The target is the Plasmid maintenance system killer protein from Sphingomonadales.

Target sequence: MKIITIRDKRLKALVENPGLTAVKGLDPFETRRIIEMLAAIRVMNHPLDLLAFPKWKAHELKPGQPGKWALTVTGNYRLTFRVDIARQEVTVLDYEDYH

Starting binder sequence: RTYTEAELTDLKYEALRIVYDAYQASPERYDEDDVYLLAGSVRGGNLSVDAALLRLRRDPSDADVRRFLEAVRRQ

Folding the sequences together gives this model.
């Protein structure tokens, strides 16, 4: 799916600069996990494809935010995004701390 | 009945959605590994569309979901 809008500046840097492997404000583990997740998002045809990665704990934020998905990066930090399956688009890509 | 490739894909993701929603609502009733096996089978393209899968489209019971997952494990 195509990534259309990105809220977090660090994620924007990783999306817009192929080959970038370090970003200020992310540790090496976070950076590697996020790069892997972005690669999977770019090739997926359906958000449920992300269930192939059990450690990411992919889930839709229903019932409160239908169409929004979360992946666990580390601890309480989540990669979050909205999915439009018909348009094959990902929007509002963000990196959130869930307490 | 003959299905197009697109229709077969939609049926497989519909089945995965139904199982995933049932698992998310009551995780204690399902084996997490069965859900991930199903997801891999749908993504990998080796899931068969059969009577057990089609039964899920009509307000599936817990028994319908378990029977389907058992069929997936046997593929």
């Amino acid at each position: 799916m195509k990534i259309i809008t990105i809220r977090d500046k660090r994620l924007k840097a990783l999306v817009e600069n192929p080959g970038l492997t370090a970003v200020k404000g992310l540790d090496p583990f976070e950076t590697r996990r996020i790069i892997e997740m972005l690669a999977a998002i770019r090739v997926m045809n359906h958000p449920l494809d992300l269930l192939a990665f059990p450690k990411w704990k992919a889930h839709e934020l229903k019932p409160g935010q239908p169409g929004k998905w979360a992946l666990t990066v580390t601890g309480n930090y989540r990669l979050t995004f909205r999915v439009d399956i018909a348009r094959q688009e990902v929007t509002v890509l963000d990196y959130e701390d869930y307490h | 009945r003959t299905y197009t490739e697109a229709e077969l894909t939609d049926l497989k993701y519909e089945a995965l959605r139904i199982v995933y929603d049932a698992y998310q609502a009551s995780p204690e009733r399902y084996d997490e590994d069965d859900v991930y096996l199903l997801a891999g089978s749908v993504r990998g393209g080796n899931l068969s569309v059969d009577a057990a899968l089609l039964r899920l489209r009509r307000d599936p019971s817990d028994a319908d979901v378990r029977r389907f997952l058992e069929a997936v494990r046997r593929q």

All structures and binding changes here come from computational prediction, not from measurement.

## Variant 1: L16Y

Problem: L16, on the binder's first helix, rests against the target's L48. How does the L16Y variant stack up against the starting design, our first reference?

Solution: Far behind it in predicted binding. The variant cannot be placed on the target with confidence, so there are no new contacts to read. Tyrosine is probably too bulky, and its tip too polar, for a spot where two leucines meet. L16 stays.

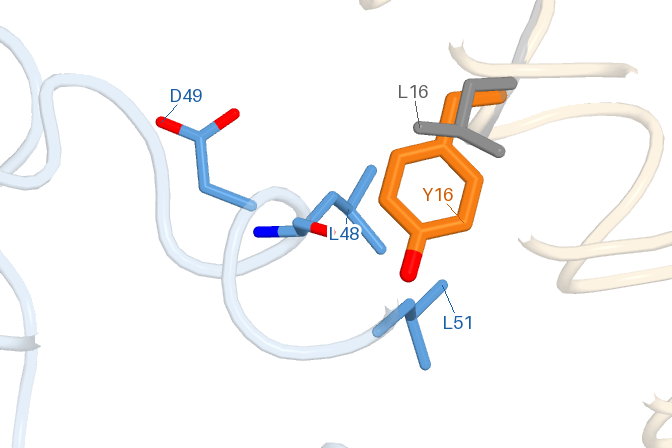
L16Y laid onto the reference's pose near target L48, D49 and L51, with the old side chain in gray, the new one in orange and target residues in blue. These views use one predicted model apiece and draw its polar contacts as dashes; the text counts only contacts that most of the models share.

## Variant 2: R43K

Problem: R43, on the binder's second helix, lies against the target's D49. Does R43K leave binding intact?

Solution: No, it is predicted to impair binding, and no reliable bound arrangement emerges. Lysine keeps the positive charge, so charge alone seems insufficient. Arginine's longer reach and broad, flat end may be what suits this surface. The reference keeps R43.

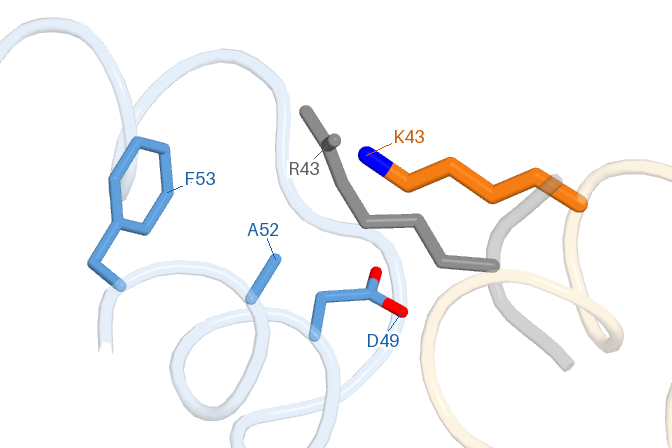
R43K with target residues D49, A52 and F53.

## Variant 3: Y13I

Problem: Y13, on the binder's first helix, touches the target's H46, L48 and D49 and hydrogen bonds to D49. Would Y13I disrupt binding?

Solution: Yes, modelled binding is weaker. Isoleucine keeps only the H46 contact, and the binder's R43 also loses touch with D49. A short, branched side chain without a hydroxyl cannot make the hydrogen bond, which likely explains part of the loss. Y13 is retained.

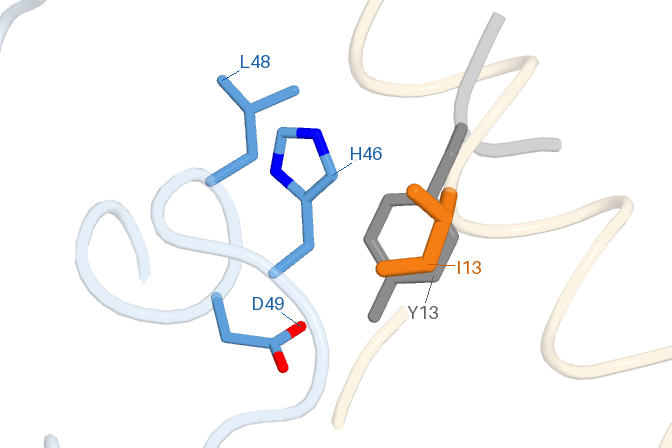
Y13I with target residues H46, L48 and D49.

## Variant 4: E28D

Problem: E28 sits in a binder loop and has no lasting contact with the target. How does E28D compare with the reference?

Solution: Roughly level in predicted binding. Aspartate does not engage the target either, and shortening a loop side chain while keeping its charge probably changes little. With no clear gain, the mutation is not carried forward.

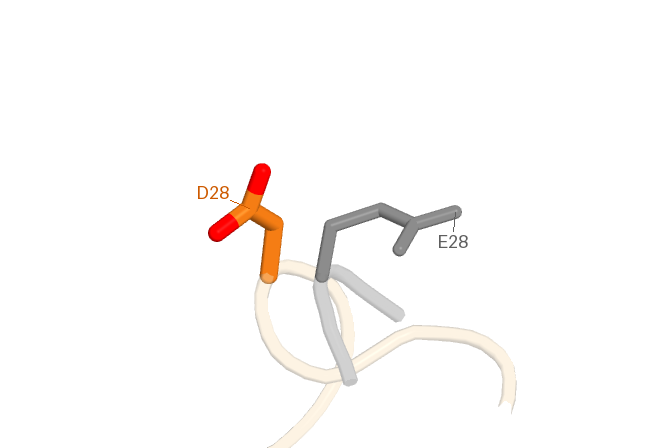
E28D, with no target residue close enough to draw.

## Variant 5: A63P

Problem: A63 belongs to the binder's fourth helix, off the interface. Does binding survive A63P unharmed?

Solution: No, predicted binding falls sharply, and the binder's placement becomes uncertain. No direct contact explains this. Proline lacks the backbone hydrogen that helices use for bonding, so it may distort the fold that supports the binding face. A63 stays.

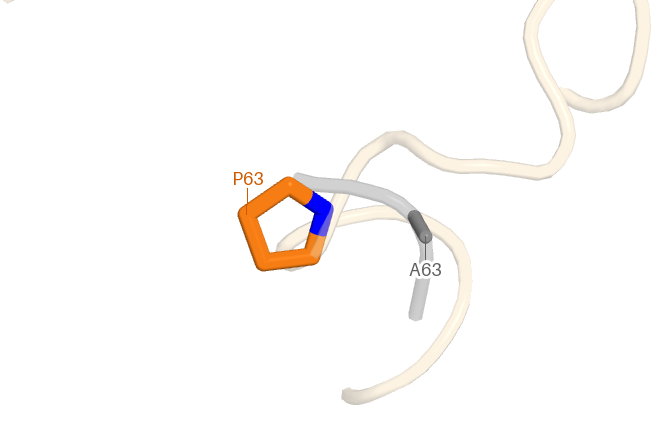
A63P, with no target residue near enough to show.

## Variant 6: Y36E

Problem: Y36, on the binder's second helix, leans on the target's P54. Would Y36E disrupt binding?

Solution: Yes, binding is expected to suffer, and the modelled complex is too uncertain to assign contacts. Aromatic rings often sit well against proline, and a flexible, charged glutamate is probably a poor substitute for that flat surface. The reference is unchanged.

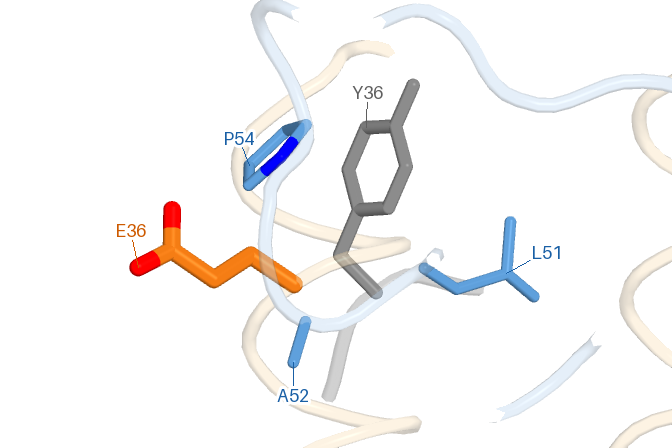
Y36E with target residues L51, A52 and P54.

## Variant 7: G40R

Problem: G40, on the binder's second helix, makes no consistent contact with the target. Where does G40R stand against the reference?

Solution: Ahead of it in predicted binding. The arginine reaches the target's A52, adding a contact where glycine has no side chain to offer. Arginine also favors a helix much more than glycine does, so both effects may contribute. G40R is carried forward as the new reference.

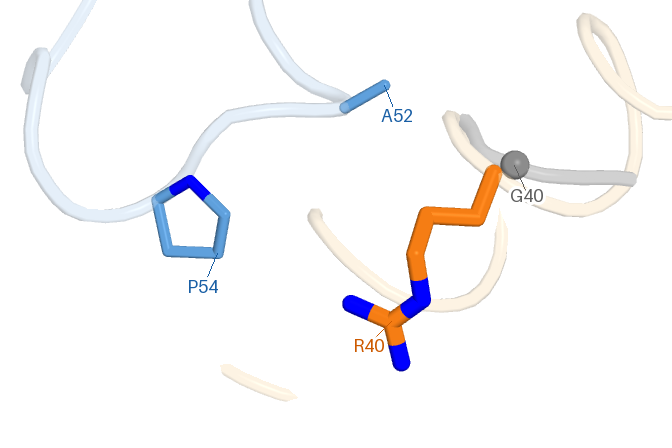
G40R with target residues A52 and P54.

## Variant 8: Y20S

Problem: In this reference, Y20 on the binder's first helix nestles against the target's L48 and L51 and hydrogen bonds to the backbone of its E60. Does Y20S leave binding intact?

Solution: No, computed binding drops. Serine only grazes the two leucines, and the hydrogen bond is gone. The binder's Y13, L16 and A39 pick up contacts with target L48, L51 and A52 respectively, but these apparently cannot replace the ring and its far-reaching hydroxyl. Y20 stays.

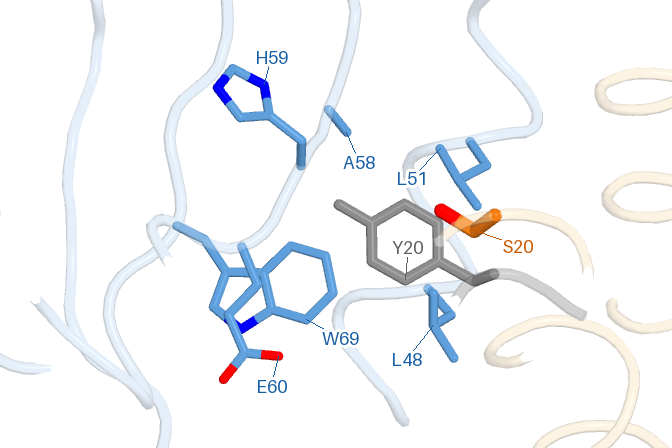
Y20S with target residues L48, L51, A58, H59, E60 and W69.

## Variant 9: A39P

Problem: A39, on the binder's second helix, touches the target's L51. Would A39P get in the way of binding?

Solution: Yes, the prediction is for weaker binding. Yet proline touches both L51 and A52 on the target, the binder's E32 gains a salt bridge to target K57, and its Y36 reaches target L51. The contacts do not explain the loss. Proline may strain the helix at a cost that outweighs them, and the mutation is dropped.

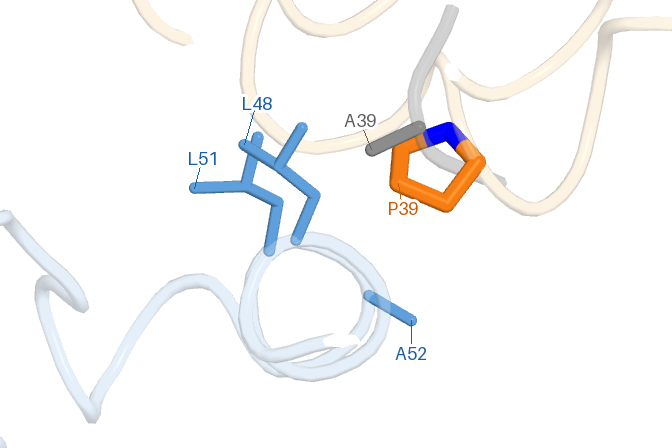
A39P with target residues L48, L51 and A52.

## Variant 10: L16Y with R40 in place

Problem: The binder's L16 still meets the target's L48 in the reference carrying G40R. How does L16Y stack up in this setting?

Solution: Far behind the reference in modelled binding, again without a trustworthy placement on the target. The arginine on the second helix does not rescue what looks like a poor fit for a large ring. L16 is kept.

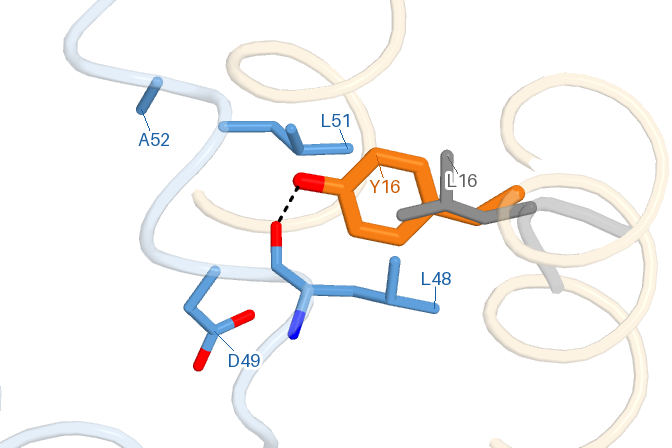
L16Y with target residues L48, D49, L51 and A52.

## Variant 11: Y13K

Problem: The binder's Y13 now lies against the target's H46 and D49, still hydrogen bonding to D49. Does Y13K preserve binding?

Solution: No, it is predicted to impair binding severely. Lysine might seem a natural partner for aspartate, but it only brushes the target's N45 and D49. The binder's R17 also loses its salt bridge to target E60 and moves away from the like-charged target K62.

New contacts form from binder Q24, Y36 and R43 to target K62, L51 and A52 respectively, without making up the difference. Together with Y13I, this suggests that neither a hydrophobic side chain nor an opposite charge can stand in for tyrosine's ring and hydroxyl. Y13 stays.

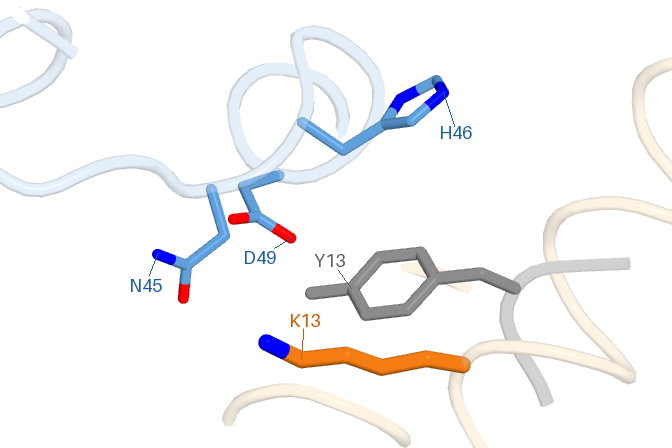
Y13K with target residues N45, H46 and D49.

## Variant 12: Y36H

Problem: The binder's Y36 continues to rest on the target's P54. Would Y36H disrupt binding?

Solution: No, it enhances predicted binding. Histidine keeps the P54 contact and adds a hydrogen bond to the backbone of target L51, while the binder's A39 gains a contact with target A52. Unlike glutamate, histidine retains a flat ring, and it seems to place a nitrogen well for bonding. The reference now carries G40R and Y36H.

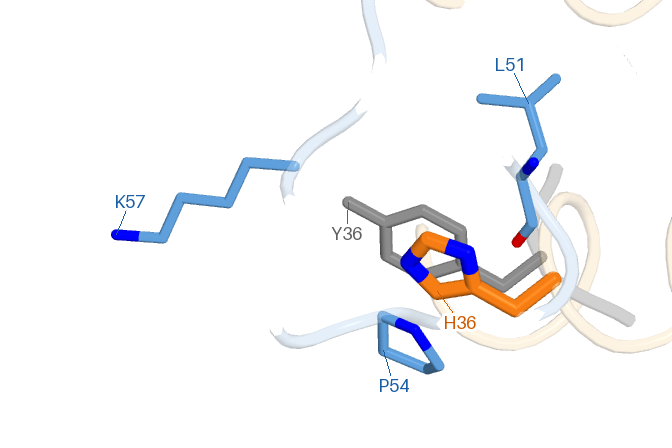
Y36H with target residues L51, P54 and K57.

## Variant 13: Y20R

Problem: The binder's Y20 spans the target's L48 and L51 and bonds to the backbone of target E60. How does Y20R fare against the updated reference?

Solution: It lands far behind in computed binding. Arginine keeps only the L51 contact. The binder's L16 also reaches L51, but its R17 loses both the salt bridge to target E60 and its proximity to target K62. A charged group probably suits this leucine patch poorly, and it may repel R17, a helical turn away. The mutation is set aside.

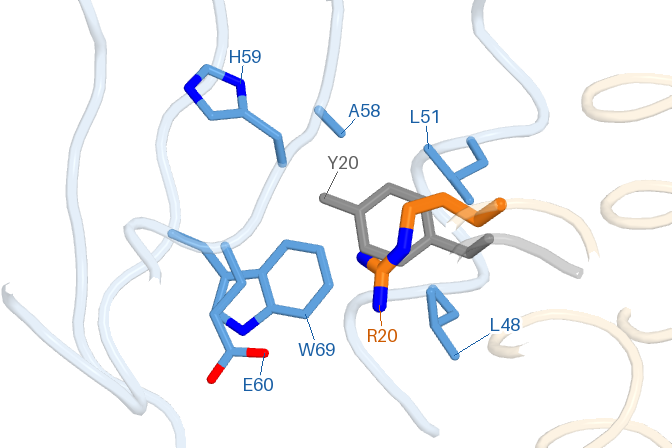
Y20R with target residues L48, L51, A58, H59, E60 and W69.

## Variant 14: Y20S with H36 and R40 in place

Problem: The binder's Y20 has those same target partners, L48, L51 and the E60 backbone. Does Y20S leave binding intact now that the binder carries H36?

Solution: No, predicted binding is again impaired. Serine makes only glancing contact with the leucines and no bond to E60, although the binder's L16 gains a contact with target L51. Serine appears too short to do tyrosine's job in either background, so Y20 remains.

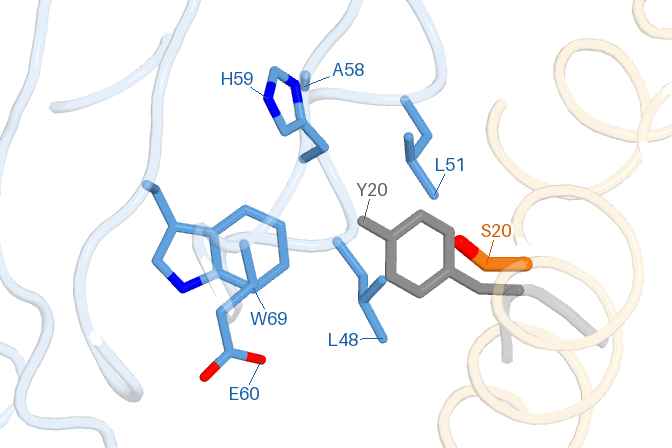
Y20S beside target residues L48, L51, A58, H59, E60 and W69.

## Variant 15: S41L

Problem: S41, on the binder's second helix, has no persistent partner on the target. Would S41L disturb binding?

Solution: No, binding is predicted to improve. Leucine has no regular target contact either, so the contacts offer no explanation. It favors helices more than serine does and may steady the one that carries the binder's H36, A39, R40 and R43. S41L joins G40R and Y36H in the reference.

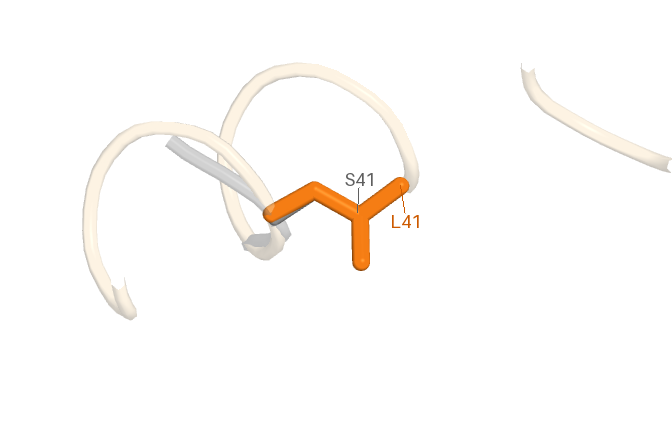
S41L, with no target residue close enough to draw.

## Variant 16: D64N

Problem: D64, on the binder's fourth helix, does not engage the target. How does D64N measure up to the reference?

Solution: Behind it in predicted binding. Asparagine also stays off the target, yet the interface shifts. The binder's L16 loses target L48, and its H36 loses both the P54 contact and the bond to the L51 backbone. Meanwhile, binder Q24 bonds to the backbone of target E60, and binder V35 and L38 meet target P54 and L51 respectively.

Removing the charge may alter how the binder's helices sit together, though the link is unclear. D64 stays.

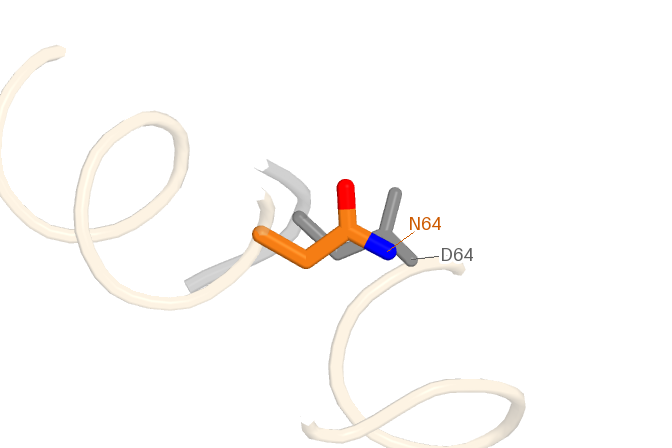
D64N, with no target residue near enough to show.

## The best design and what the target wants

The best design combines Y36H, G40R and S41L. Its predicted binding is far better than the starting design's, and its interface is modelled with confidence.

Final binder sequence: RTYTEAELTDLKYEALRIVYDAYQASPERYDEDDVHLLARLVRGGNLSVDAALLRLRRDPSDADVRRFLEAVRRQ

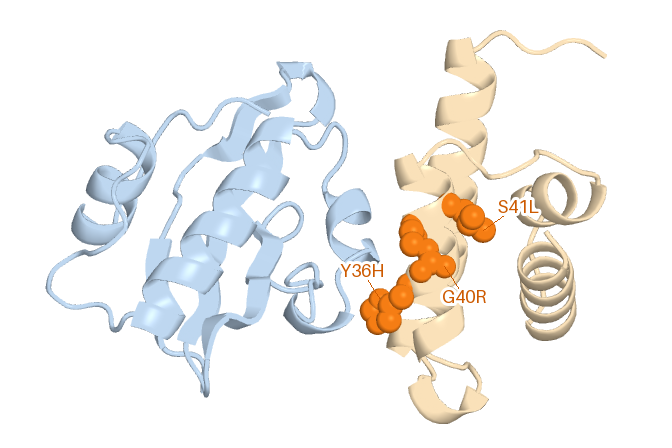
The whole final complex, with the target in pale blue, the binder in pale orange and the side chains that differ from the start as orange spheres.

The predictions favor a binder that covers the target's L48, L51, A52 and P54 with two helices and anchors them with hydrogen bonds. On the first helix, that means tyrosine at 13 for target H46 and D49, leucine at 16 for target L48, and tyrosine at 20 for both target leucines and the E60 backbone. The binder's R17 and D21 form salt bridges with target E60 and K62, though no mutation tests them directly.

On the second helix, the predictions favor histidine at 36 for target P54 and the L51 backbone, alanine at 39 against target L51 and A52, and arginines at 40 and 43, the former reaching target A52 and the latter target D49 and F53. Leucine at 41 appears to help indirectly.

They disfavor trading tyrosine 13 or 20 for the smaller or positively charged residues tried, as well as tyrosine at 16, glutamate at 36 and lysine at 43. They also argue against proline at helical positions 39 and 63 and asparagine at 64, so even residues that never touch the target deserve care.